# A minibinder against the loops of a Pseudomonas ferredoxin

A tryptophan, the only one in the target, sits among loops rich in glycine, proline and polar residues. These loops form the binding site on a Pseudomonas protein annotated as the ferredoxin subunit of a nitrite reductase or ring-hydroxylating dioxygenase.

Target sequence: MKVAKSDRRRLCHLEQIAPGQSLGFRKESTGPDDIFLVNDCGNIYGYKNSCPHWPGSTMPVRKNRYLDSESSHIVCSGHGALFEISSGLCIKGPCIGLRLTPVSLEITEMKEIFLLEE

Starting minibinder, 74 residues: PLDNIAEYLKGLESKEEIKRFLRENPGLIKGVSPEVWRQAAEFIIKLIDSEEGEIDLYLLANHFKHRILEVMSQ

The binder meets the site with helix 3, helix 4 and the loop between them. Helix 4 runs from target T30 and P32 toward the tryptophan, W54, while the connecting loop lies against target V61, R62 and K63. All structures and effects on binding are computed rather than measured, and may be mistaken. Each candidate is made from the best design so far, called the parent, and compared with it.

## The start of helix 4

As a variant of the parent, L59R is predicted to be a far weaker binder. Binder L59 rests against target P32, D33, T58, P60 and V61, whereas the arginine variant cannot be placed reliably. Arginine may be too long for this recess despite the nearby aspartate, and the starting design remains the parent.

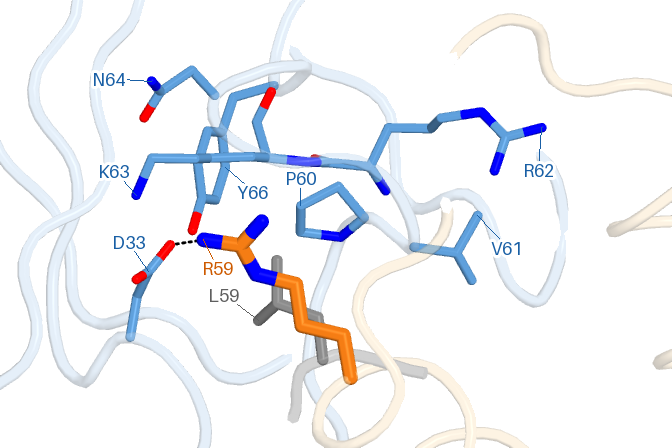
L59R near target D33, P60 and V61, with the old side chain in gray, the new one in orange and target residues in blue. Only one of the repeated predictions is pictured each time, with dashes for its possible hydrogen bonds; the text follows the consensus of the predictions, so the two can differ.

The I55Y, Y58Q and L59N variant, set against the parent, is predicted to bind more strongly. Where leucine only packed, binder N59 hydrogen bonds to target D33 and N49. Binder Q58 adds a bond to the backbone of target T30, and Y55, in the binder loop, adds one to target R62. Satisfying these polar groups plausibly helps, although no replacement can be credited alone. This candidate becomes the parent.

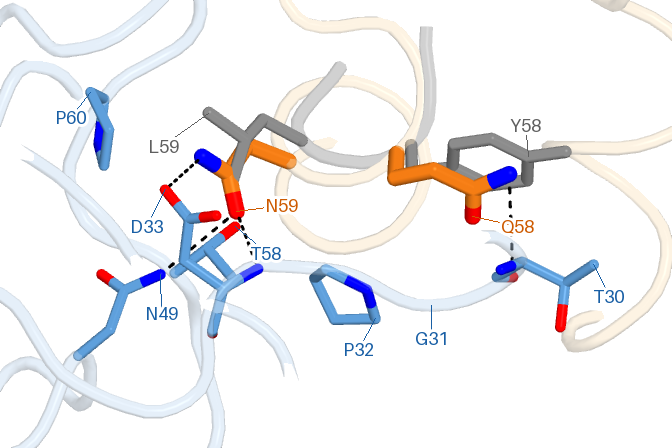
L59N and Y58Q with target T30, P32, D33 and N49.

In the N59Q variant, the modelled interaction is weakened. The longer amide still reaches target D33 and N49 and also bonds to target Y66, but it loses the bond to the D33 backbone. Elsewhere, binder F43 leaves target H79, and binder E51 loses its bond to target S77. Asparagine seems to fit this background better, and it stays.

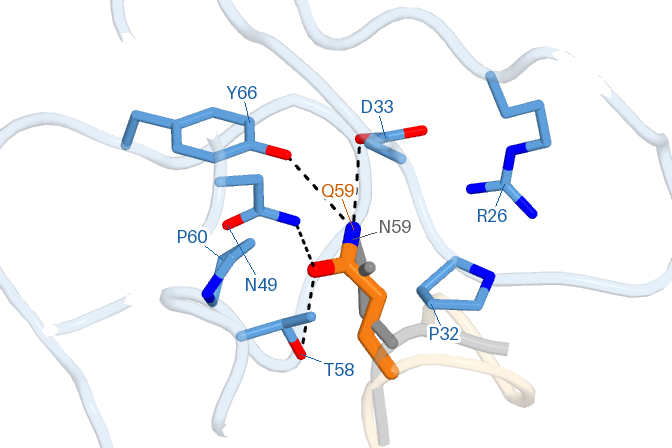
N59Q with target D33, N49, T58 and Y66.

Combining V36A, Q58Y, N59Q and H66I is expected to tighten binding. Binder Y58 again covers target T30, G31 and P32, and binder Q59 bonds to target D33, N49, T58 and Y66. Farther along helix 4, I66 keeps histidine's contacts with target W54 and S57 but not G56, offering a nonpolar surface that may suit the tryptophan. Binder position 36, in helix 3, makes no lasting contact before or after. Since N59Q alone was unfavorable, the other replacements presumably outweigh it or alter its fit. All four are carried forward.

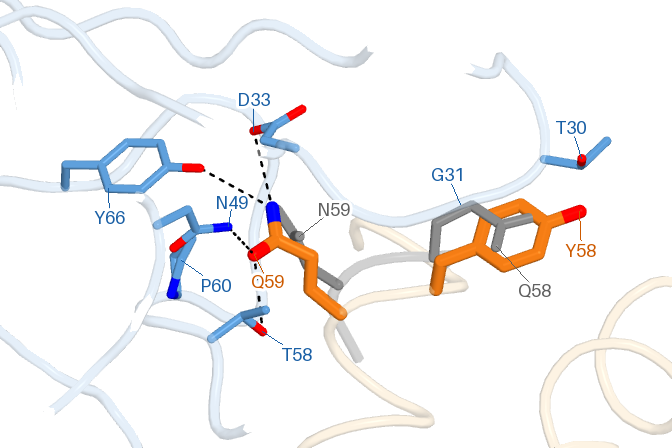
N59Q and Q58Y with target T30, G31, D33, N49 and Y66.

## The connecting loop and its flanking helices

As a variant of the parent, the combination F43I, E52K, Y58V and Q59I is a much weaker predicted binder and is dropped. It removes the binder rings lying on target G78 and on target T30 to P32, along with the amide at binder position 59. It also puts a positive charge near target R62 and R65. With no dependable model of the complex, these possible costs cannot be separated.

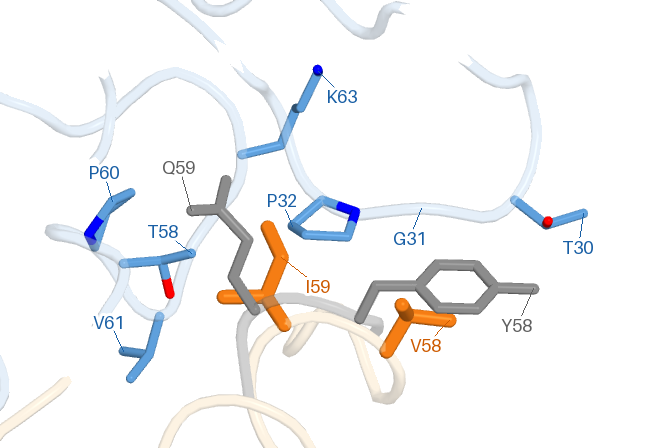
Q59I and Y58V with target T30, P32, T58 and P60.

The E52Y, E54Y, Y55Q and E70L variant, set against the parent, is also predicted to bind far more weakly, and its position on the target is uncertain. In the parent, binder E54 forms a salt bridge with target K63, binder Y55 leans on target R62, and binder E70 hydrogen bonds to target H53 and H79. Losing the carboxylates is one plausible cause, and the parent is kept.

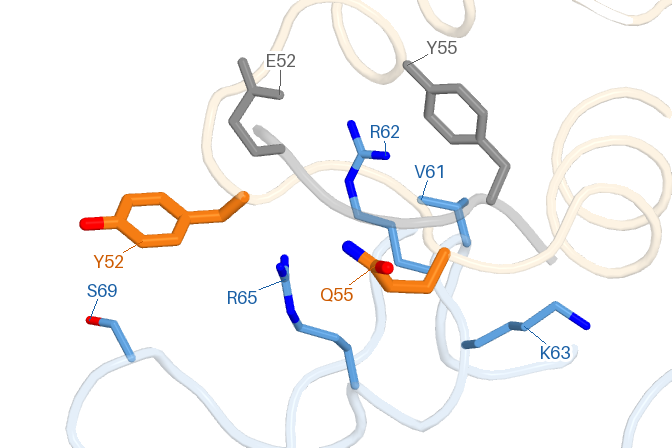
E52Y and Y55Q, laid onto the parent's pose, with target R62, K63 and R65.

In the G53Q, Y58L and Q59E variant, the computed interaction is greatly weakened, and no clear binding mode emerges. Binder G53 bonds through its backbone to target R62 and may need glycine's flexibility to do so. Leucine removes an aromatic surface, and glutamate would bring a negative charge toward target D33. None of these replacements is retained.

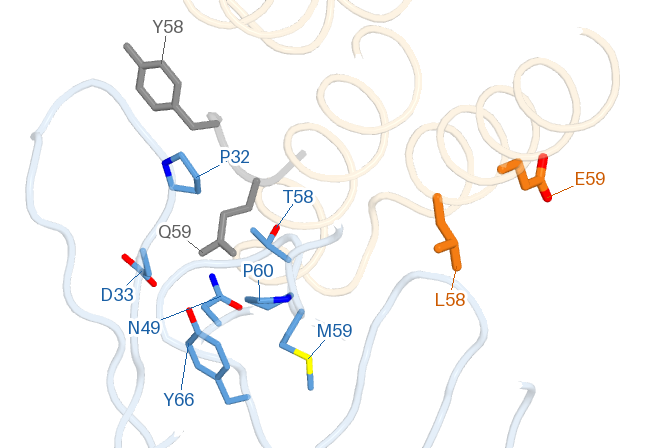
Q59E and Y58L, laid onto the parent's pose, with target P32, D33 and N49.

Y58F is expected to bind about as well as the parent. Phenylalanine covers target T30, G31 and P32 just as tyrosine does, which suggests that the hydroxyl adds little. Flat rings generally sit well against proline and the exposed backbone of glycine. The parent keeps its tyrosine.

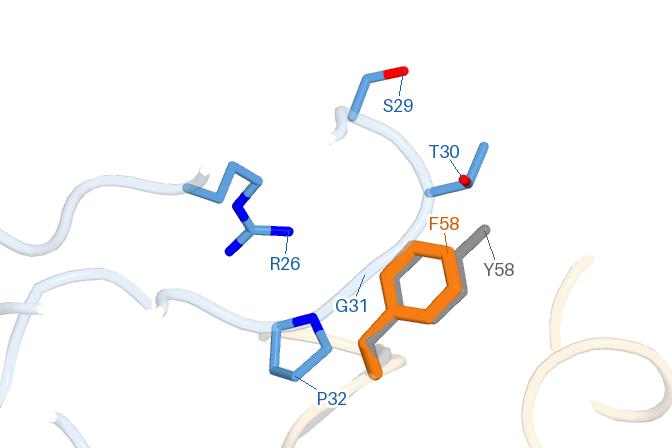
Y58F with target T30, G31 and P32.

As a variant of the parent, E52R is predicted to be a roughly equivalent binder. This binder loop position hydrogen bonds through its backbone, keeping the bond to target R62 while losing the one to target R65. Reliance on the main chain may explain why a charge reversal is tolerated. The replacement is not adopted.

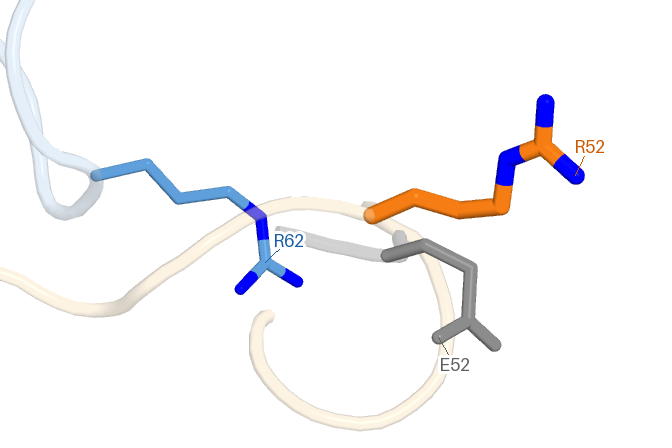
E52R with target R62.

The Y55I, Q59L and I66H variant, set against the parent, is a weaker binder in the model. All three positions revert to their starting residues. Binder I55 still touches target R62, and binder H66 regains target G56, but leucine cannot make glutamine's hydrogen bonds to target D33, N49, T58 and Y66. That loss may contribute, as may the return of a polar ring beside target W54. The parent stands.

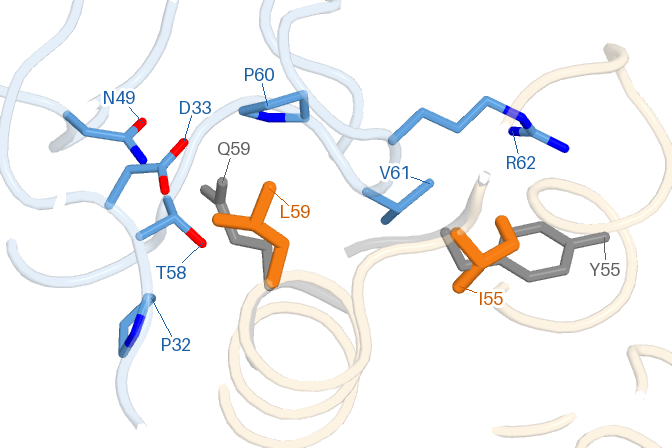
Q59L and Y55I with target D33, N49, P60 and R62.

In the E13N, Y58E, Q59S and I66H variant, the predicted interaction is much weakened, leaving no trustworthy structure to inspect. Binder position 13 lies in a loop that has no persistent target contact in the parent. Likelier causes are in helix 4, where a charge replaces the ring over target P32 and serine is probably too short to reach glutamine's partners. The candidate is discarded.

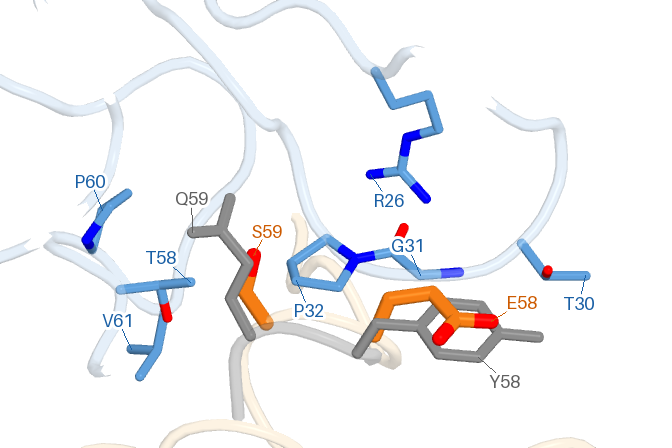
Q59S and Y58E with target T30, P32, T58 and P60.

Y55I alone is expected to bind more tightly than the parent. Both side chains lie against target R62, which in the variant loses a salt bridge to binder E51 and a bond to the backbone of binder E52. The contacts therefore do not explain the gain. This candidate becomes the parent, and it implies that the earlier triple reversion suffered from Q59L, I66H or both.

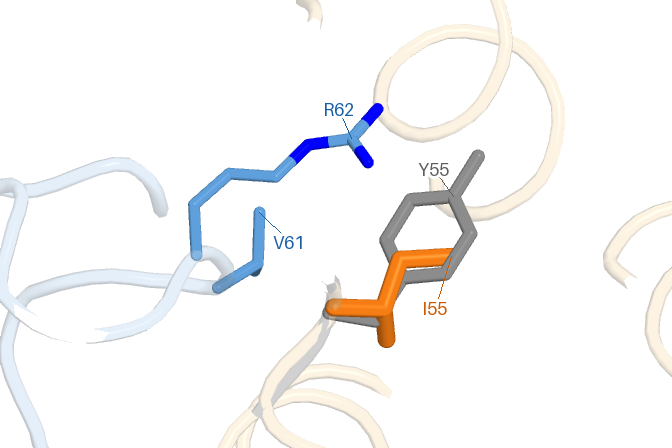
Y55I with target V61 and R62.

## The polar face of helix 4

As a variant of the parent, the combination D56N, Y58F, Q59M and N62E is predicted to bind far more weakly. Binder N56 keeps its backbone pairing with target V61 but gives up the salt bridge to target R26. Methionine fills glutamine's place without its hydrogen bonds, and binder E62 only grazes target G56 and T58, to which asparagine was bonded. Because Y58F alone was neutral, these polar losses are the likelier causes. The parent is unchanged.

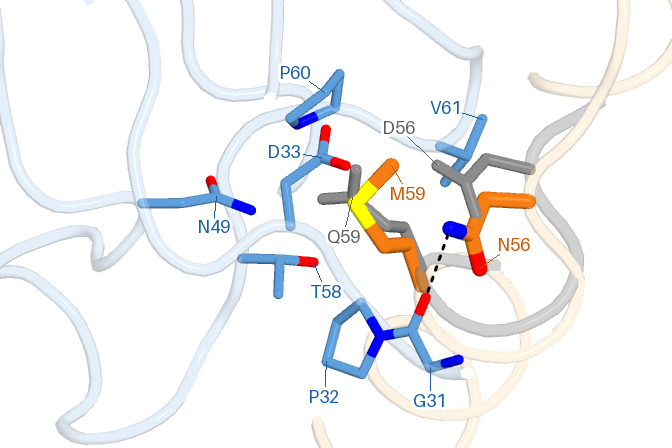
Q59M and D56N with target G31, D33, T58 and V61.

The Y58Q, Q59E and I66R variant, set against the parent, is a far weaker computed binder and is set aside. Binder E59 still bonds to target N49 and T58, but its charge lies close to that of target D33. Binder Q58 loses contact with target P32, and binder R66 leaves target W54 for G56. Repulsion and lost packing may both contribute.

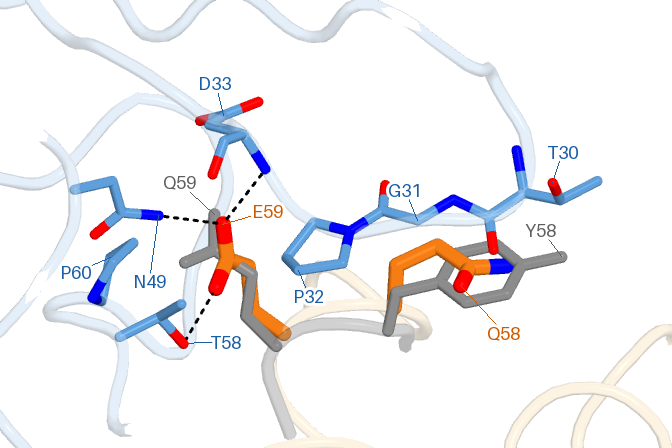
Q59E and Y58Q with target G31, P32, D33 and N49.

In the E52D, Q59Y, H63Q and E70A variant, the modelled interaction is sharply weakened, and the binder has no well-defined placement. In the parent, binder H63 bonds to the target backbone at T58, M59 and P60 and nestles against target V61 and S77. Glutamine may not reproduce that fit, tyrosine may crowd the recess by target D33, and alanine cannot bond to target H53 and H79. The parent is retained.

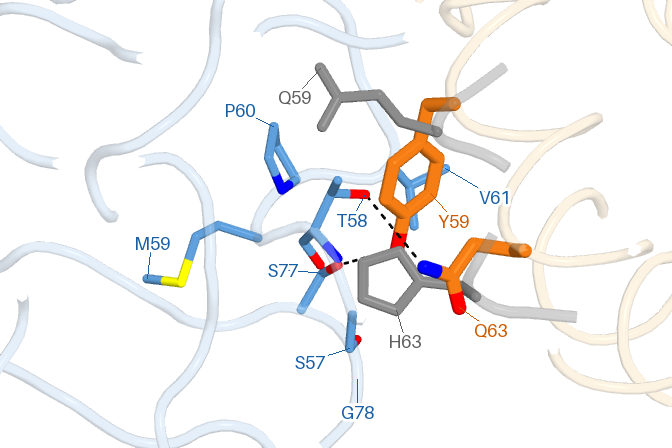
Q59Y and H63Q with target T58, M59, P60, V61 and S77.

N62T is expected to loosen binding. Binder N62 hydrogen bonds to the backbone of target G56 and to both the backbone and side chain of target T58, whereas threonine merely touches target S57. The shorter, branched side chain apparently cannot reach those partners, so asparagine stays.

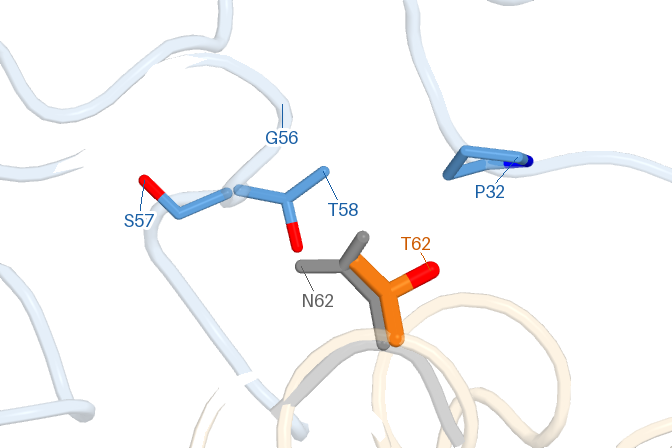
N62T with target G56, S57 and T58.

## The interface as a whole

The best design is the candidate made by Y55I alone. It differs from the start by V36A, L59Q and H66I, has a confidently modelled interface, and is predicted to bind far more strongly.

Final sequence: PLDNIAEYLKGLESKEEIKRFLRENPGLIKGVSPEAWRQAAEFIIKLIDSEEGEIDLYQLANHFKIRILEVMSQ

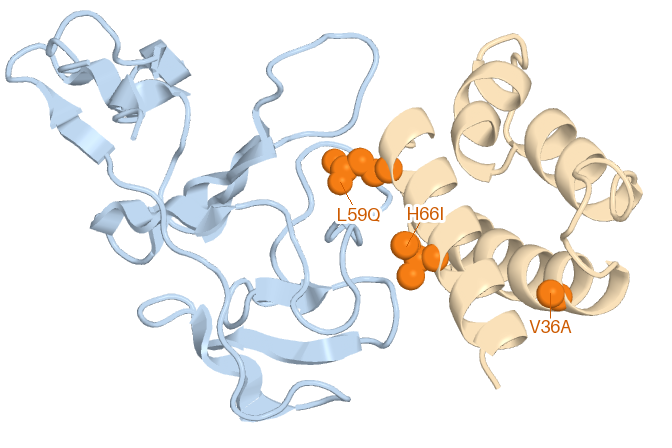
The final complex, with the target in pale blue, the binder in pale orange and side chains that differ from the start as orange spheres.

The predictions favor neutral amides on helix 4, facing the target's polar loops. At binder position 59, asparagine or glutamine can bond to target D33 and N49. Glutamine is in the final design, although asparagine did better in the only direct comparison. Arginine is strongly disfavored there, as is every combination tried with glutamate. Binder position 62 prefers asparagine to threonine for reaching target G56 and T58.

Around these amides, the predictions favor isoleucine over tyrosine at binder position 55, against target R62, and accept either tyrosine or phenylalanine at binder position 58, over target P32. Binder I66 against target W54 has support only in combination, and binder position 52 tolerates either charge. Binder F43, G53, E54, D56, H63 and E70 were replaced only in groups, all of which fared much worse, so the cautious course is to keep them and avoid stripping the acidic partners from target R26, K63, H53 and H79.